The target is a DUF2922 domain-containing protein from Clostridium. Its site combines an exposed β-strand edge with a hydrophobic patch formed by that strand, a neighboring helix and the adjoining loops.

Target sequence: MQKSLKLVFLDNKGDKQSIIIPEVKEDITSAEIRNLADVILQNNVFGDEIRSLVKTVEAALTSKDVTTIVF

Starting minibinder, 74 residues: EEEEEFEETEDNNVINLKEVVEEVVEVAKEGGRSEEAARRRFARYLRRRGRGFRPSAPEALKDVVVELFKVILA

Backbone model:
């Protein structure tokens, strides 16, 4: 089972910006997700002179299960 | 059969860290913990997307890469 993490942030213009981290570990915890989002905000790594992220809006984990059907 | 990569247009509102994640995993497989390789891939990816990412110091990416290690590596 593979999980993908999607973090949605609000920028200073009121727009939502999404960051996708594919292939996160299966036992990822809410604390780990929150810590990641916090360091992204604190370090302003995705911002520039026009846009910066100001807060975390949501985080979503998506799980993919593949079942092979044998006939 | 041709494979039309549905690589959707890179939206300015969506950033996919697939390449950075792949680099982190490769470093871990070789027993290394070099954050510099992951940081360089991360910075290169941000530059390619056209974001004006200019950390005042490399340390800005270090903290993010460390947290990425924690959520990617079991």
């Amino acid at each position: 089972m593979q999980k993908s993490l999607k973090l949605v942030f609000l920028d200073n213009k009121g727009d939502k910006q999404s960051i996708i981290i594919p292939e996160v570990k299966e036992d990822i915890t809410s604390a780990e997700i929150r810590n990641l989002a916090d360091v992204i905000l604190q370090n302003n790594v995705f911002g520039d002179e026009i846009r910066s992220l100001v807060k975390t809006v949501e985080a979503a984990l998506t799980s993919k299960d593949v079942t092979t059907i044998v006939f | 059969e041709e494979e039309e990569e549905f690589e959707e247009t890179e939206d300015n509102n969506v950033i996919n860290l697939k390449e950075v994640v792949e680099e982190v995993v490769e470093v871990a497989k070789e027993g290394g913990r070099s954050e510099e390789a992951a940081r360089r891939r991360f910075a290169r990816y941000l530059r390619r997307r056209g974001r004006g990412f200019r950390p005042s110091a490399p340390e800005a990416l270090k903290d993010v890469v460390v947290e990425l290690f924690k959520v990617i590596l079991a």

All structures and binding outcomes here are computed, with no affinity measurement behind them.

At the start, binder N13, I15 and L17 pair through their backbones with target S18 and I20. The binder's second helix meets target F46, while its third lies along target L36, V39 and I40 and ends in hydrogen bonds to target K25. This is the initial working design.

The first design combines L68Y, K70L and I72M, and predicted binding is essentially unchanged. The tyrosine keeps leucine's contact with target I21 but loses target L36. Binder position 70 still bonds to target K25 through its backbone, which needs no particular side chain, and M72 only grazes the same loop. The replacements are not kept.

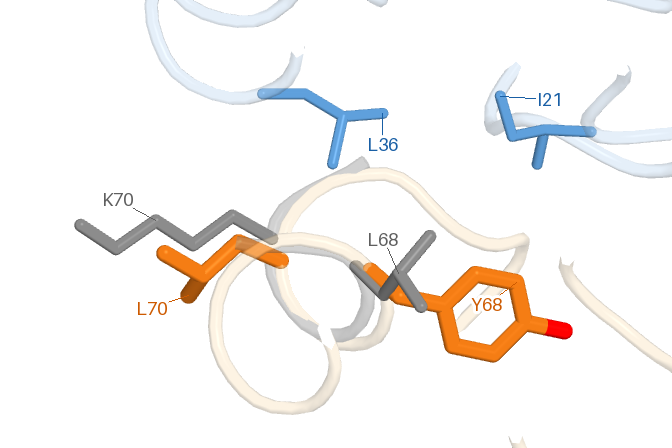
L68Y and K70L near target I21 and L36, with old side chains gray, new ones orange and target residues blue. In every panel, a dashed line is a polar contact in that particular model; some don't hold up in repeat predictions, and the text doesn't count them.

With I15W, V64I and E67A, predicted affinity rises. Binder W15 preserves the strand pairing and the packing against target I19 and F46, and adds a hydrogen bond to target Q17, which an isoleucine side chain cannot make. The larger I64 extends its contacts to target N43. Binder A67 gives up target N35 and V39 but stays against L36, removing a charge from a largely nonpolar surface. Any of the three may contribute, and all enter the working design.

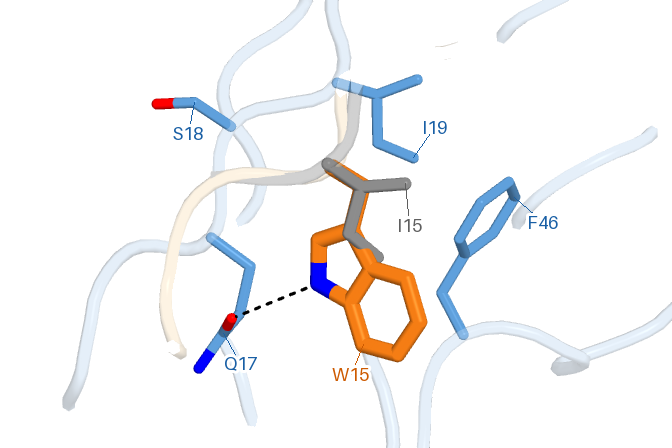
I15W beside target Q17, S18, I19 and F46.

The design bearing F53W, V71N and I72S ranks far lower and is dropped. Binder V71 had rested on target I28, E32 and L36, and binder I72 on target I21, while F53 was peripheral. No reliable pose emerges, so the cost of making two hydrophobic contacts polar can only be inferred.

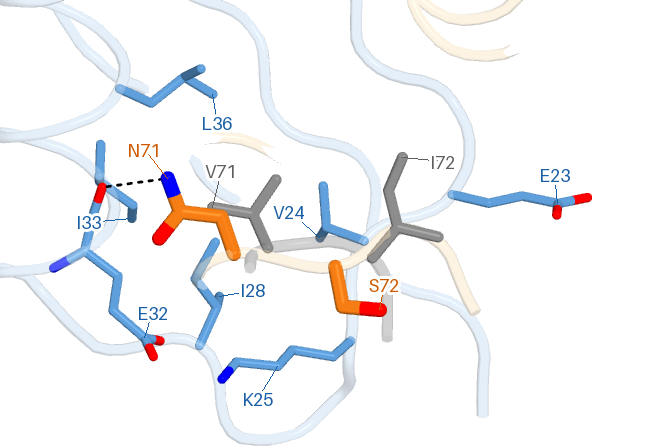
V71N and I72S near target K25, I28, E32 and L36.

N16R with A74Q reduces predicted binding, and the pair is set aside. Binder N16 had lain against target I20, but neither new side chain finds a steady partner. The binder shifts, and its N13 loses target Q17 and S18, suggesting a disturbed strand pairing.

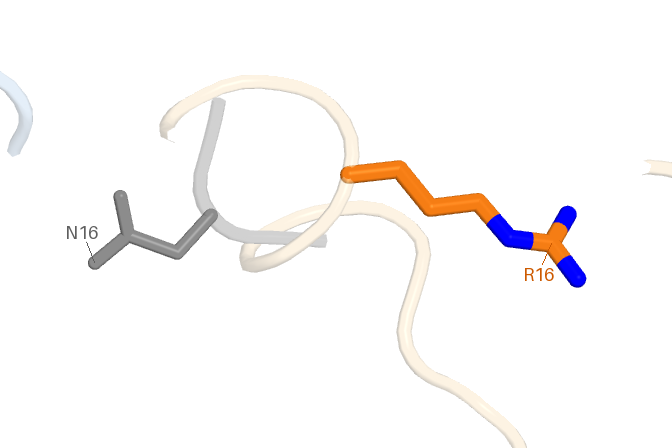
N16R, with the old binder laid onto the new pose.

N12D and D63N leave predicted binding about the same. Binder position 12 still only brushes target Q17. Binder N63 gains a hydrogen bond and packing with target N43, while its neighbor I64 loses target V39. The extra bond brings no evident net benefit, and the working design stands.

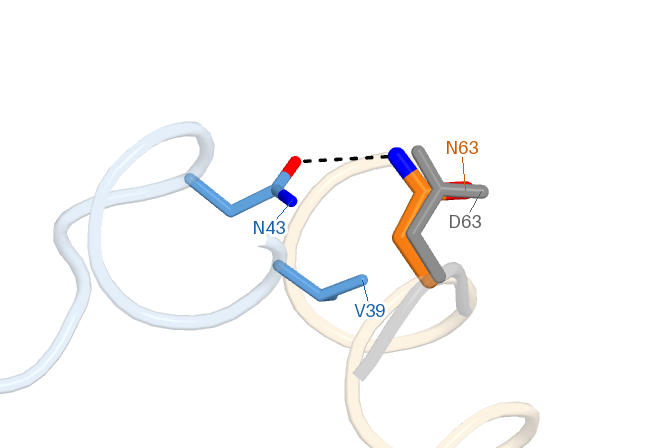
D63N beside target V39 and N43.

Predicted binding is improved by K18R, K70R and A74Q, which are carried forward. Binder R18 retains the contact with target P22 and adds a salt bridge to target E23, a pairing well suited to its guanidinium group. Binder R70 keeps the backbone bond to target K25, and Q74 merely skims that loop. Elsewhere, binder F6 reaches target K64 and binder E8 pairs with target K6. The new salt bridges plausibly help, though no replacement is tested alone.

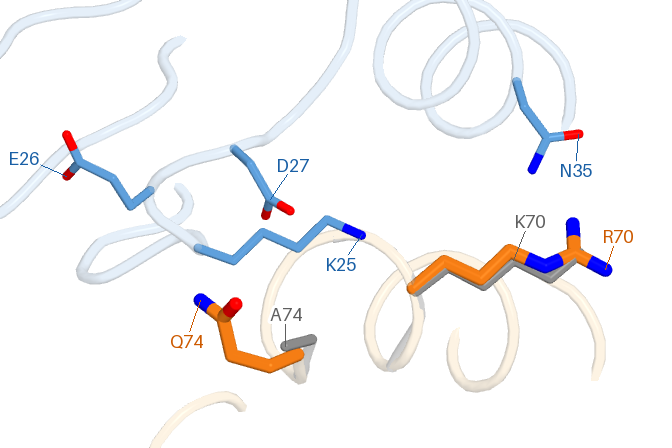
K70R and A74Q near target K25, E26, D27 and N35.

Together, V21G, R70K and L73S are computed to be strongly unfavorable and are discarded. Glycine removes the side chain that touched target P22, and may also loosen the binder's first helix. Binder K70 keeps its bond to target K25 and S73 gains a backbone bond to target E23, but the contacts of binder F6 with target K64 and of binder E8 with target K6 disappear.

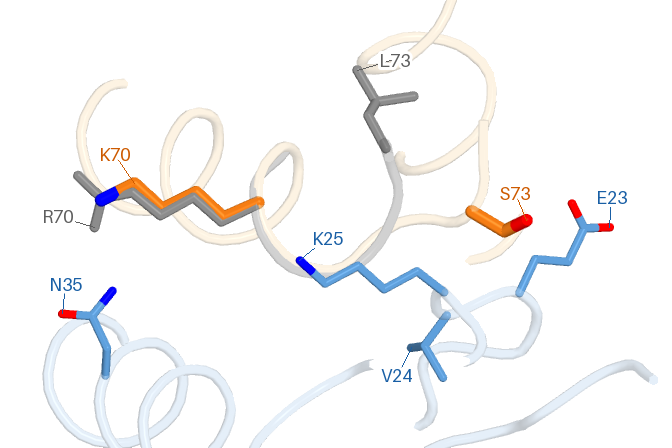
R70K and L73S near target E23, V24 and K25.

With I64W and Q74W, predicted affinity falls steeply, and neither is retained. Binder I64 had fitted among target V39, I40, N43 and V45, whereas Q74 sat at the rim. An indole may be too bulky for the former space, but there is no dependable pose to confirm this.

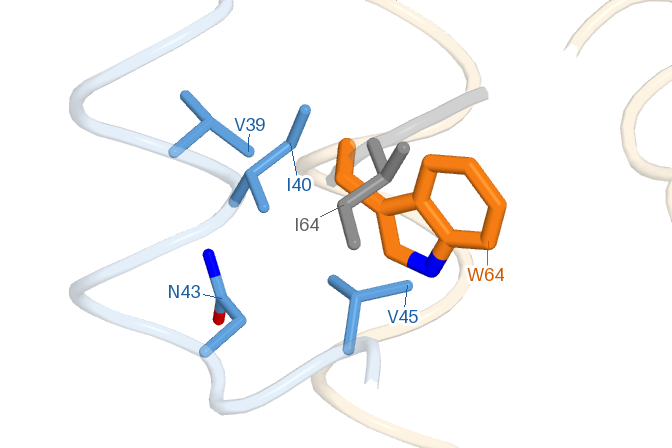
I64W with target V39, I40, N43 and V45.

G52A, F53E and D63Y give a design that ranks much lower and is left behind. Binder F53 had packed against target G47 and D48, and now neither replaced loop position holds a contact. Glutamate may be repelled by target D48, and alanine may restrict a loop shaped by glycine. Binder Y63 does settle against target N43.

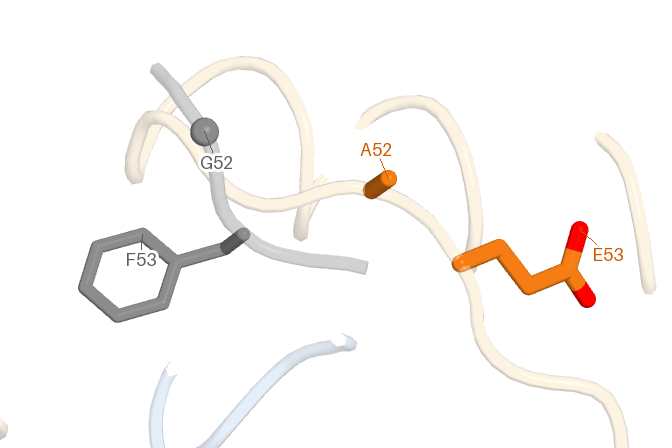
F53E and G52A, with the old binder superposed on the new pose.

The combination E7R, I64E and L68R greatly reduces predicted binding and is not adopted. In a shifted pose, binder E64 retains only target V39, binder R68 leaves target I21 to lie along the target helix, and R7 has no steady partner. A likely cause is the cost of stripping water from two charges placed on the hydrophobic patch.

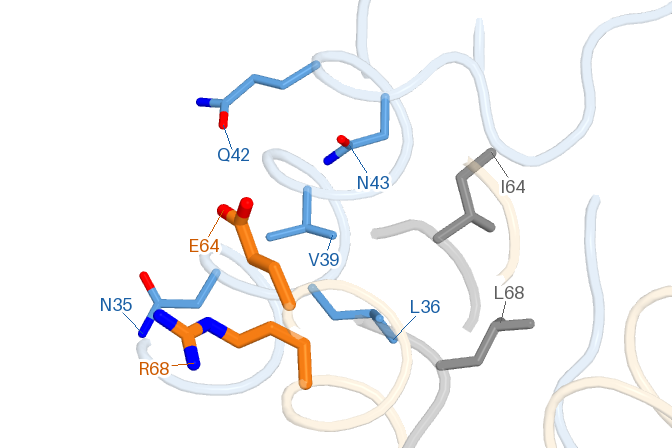
I64E and L68R near target N35, L36 and V39, with the old binder laid onto the new pose.

For V21L with A67I, predicted affinity falls sharply, so the working design stays. Binder V21 had touched target P22, and binder A67 target L36. Both replacements add hydrophobic bulk and may crowd these contacts, although the complex is too uncertain to show how.

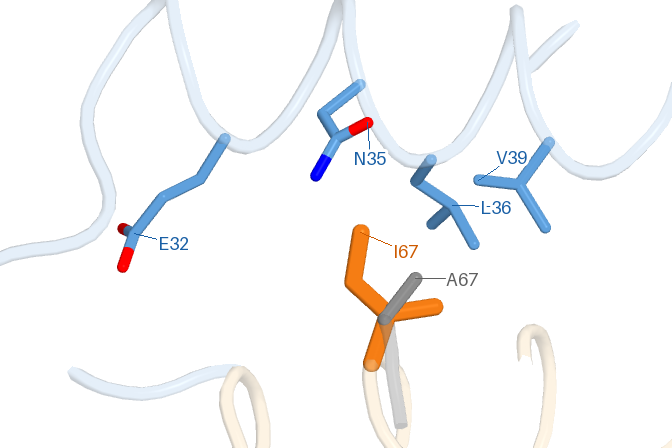
A67I near target E32, N35, L36 and V39.

I64L, A67G and R70M are computed to be highly unfavorable and are not kept. Leucine, branched differently from isoleucine, holds target I40 and V45 but loses V39 and N43. Glycine scarcely reaches target L36 and is a poor helix former. Since binder M70 preserves the backbone bond to target K25, thinner packing along the third helix is a reasonable explanation.

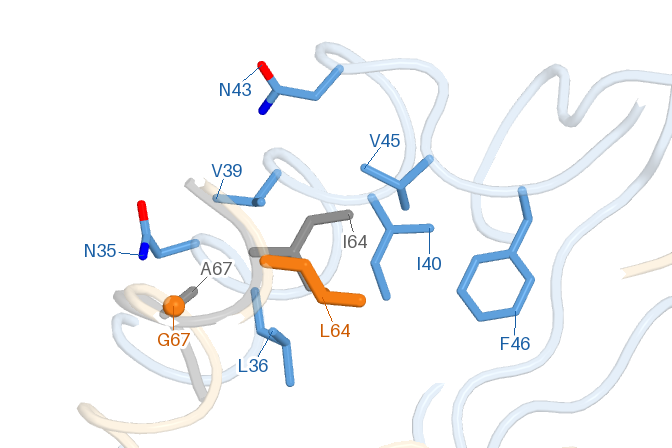
I64L and A67G facing target L36, V39, I40, N43 and V45.

A design with N16G, L46K and Q74D ranks far lower and is set aside. Binder L46 had covered target V45 and F46, nonpolar partners that lysine fails to engage. Binder G16 loses target I20, D74 has no stable contact, and the pose moves. Both a more flexible strand and a charge at the patch could contribute.

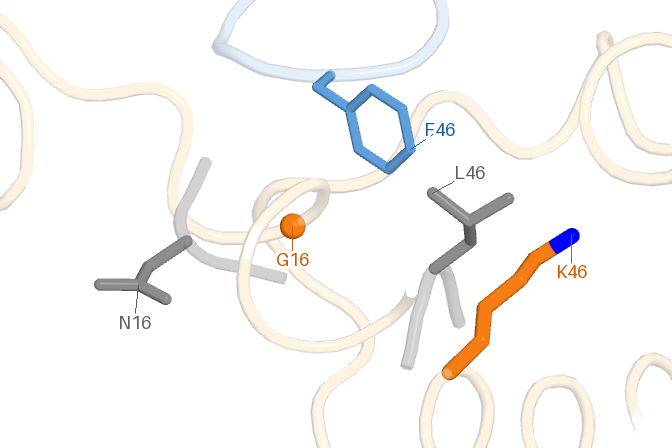
N16G and L46K with target F46, the old binder overlaid on the new pose.

After F6Y, N13Q and A60E, predicted binding is much reduced, and the design is dropped. Binder Y6 loses phenylalanine's packing on target T62 and K64. Binder Q13 keeps backbone bonds but loses asparagine's side-chain contacts with target Q17, and E60 barely reaches target N43, where alanine had packed. All three larger side chains thus make poorer contact.

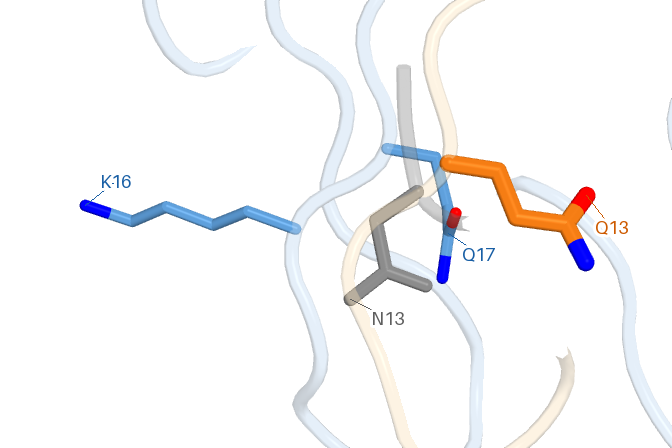
N13Q beside target K16 and Q17.

E1N and D63R raise predicted affinity, and both join the working design. Binder position 1 has no steady target contact before or after. Binder R63 packs against target N43 and hydrogen-bonds to it, where aspartate hardly touched. Asparagine made the same contacts earlier without a gain, so they do not fully explain the result. Arginine's reach or the change in overall charge may matter.

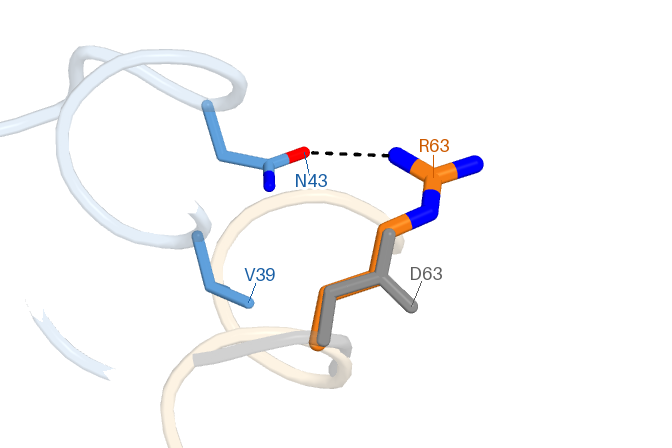
D63R beside target V39 and N43.

With N13G, N16R and A60P, predicted affinity falls a long way, and the set is discarded. Binder G13 loses the bonds to target Q17 and S18, and position 16 moves from target I20 to F46 as the pose shifts. Binder P60 still meets target N43. Every design that replaces binder N16 has shifted, which hints that it helps hold the strand in place.

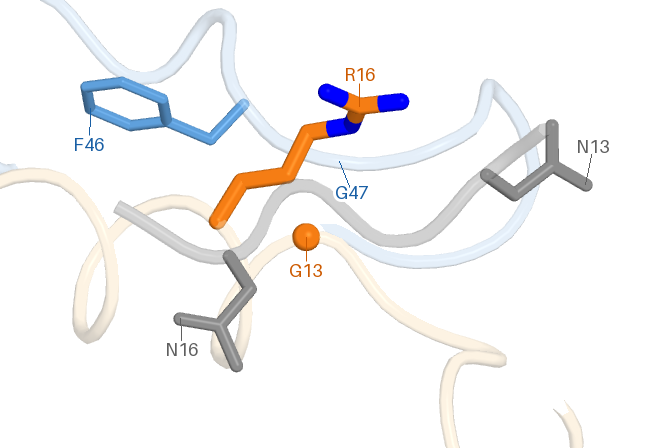
N13G and N16R near target F46 and G47, with the old binder laid onto the new pose.

W15E, F42W and R70N yield a design that ranks far lower and is not retained. Binder E15 loses tryptophan's hydrogen bonds and its packing on target I19 and F46, while W42 loses phenylalanine's hold on target V45 and F46. The pose shifts, though binder N70 still bonds to target K25. Lost strand pairing and hydrophobic cover probably account for the fall.

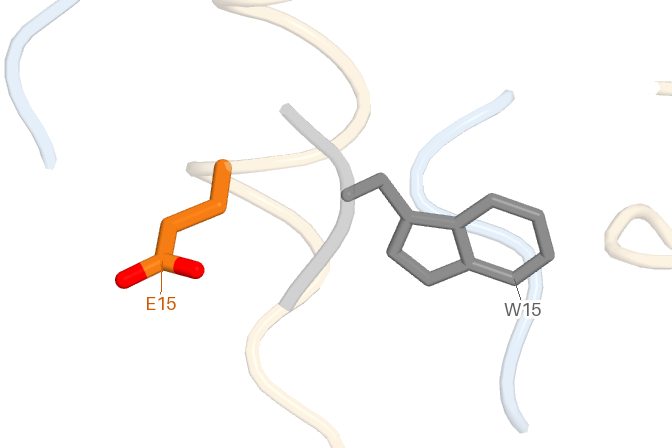
W15E, with the old binder superposed on the new pose.

The best design overall carries E1N, I15W, K18R, D63R, V64I, E67A, K70R and A74Q. It ranks far higher than the start, and its interface is predicted with confidence.

Final sequence: NEEEEFEETEDNNVWNLREVVEEVVEVAKEGGRSEEAARRRFARYLRRRGRGFRPSAPEALKRIVVALFRVILQ

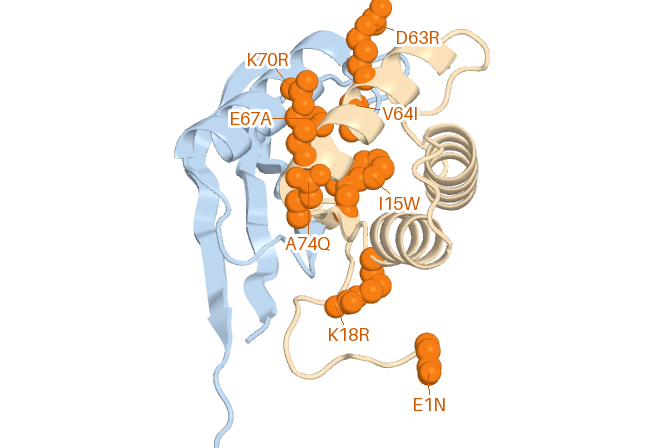
The final complex, with the target pale blue, the binder pale orange and side chains that differ from the start as orange spheres.

The predictions favor a binder that pairs a strand with target S18 and I20 and covers the adjacent hydrophobic patch. Along that segment, they favor binder N13 and W15 bonding to target Q17, binder N16 against target I20, and binder W15 and L17 over target I19 and F46. Nonpolar binder F42, L46 and L61 gather around target V45. The third helix is best served by closely fitting aliphatic side chains: isoleucine at 64, a small alanine at 67, and L68, V71 and I72. Position 70 bonds through its backbone with every side chain tried.

At the rim, the favored design sets binder R18 against target E23, binder E8 against target K6 and binder R63 against target N43, with binder F6 resting near target K64. Because replacements come in groups, these individual preferences remain inferences. The predictions argue against charged or polar residues on the hydrophobic patch, much added bulk at binder positions 64 and 67, and glycine in place of side chains that touch the target.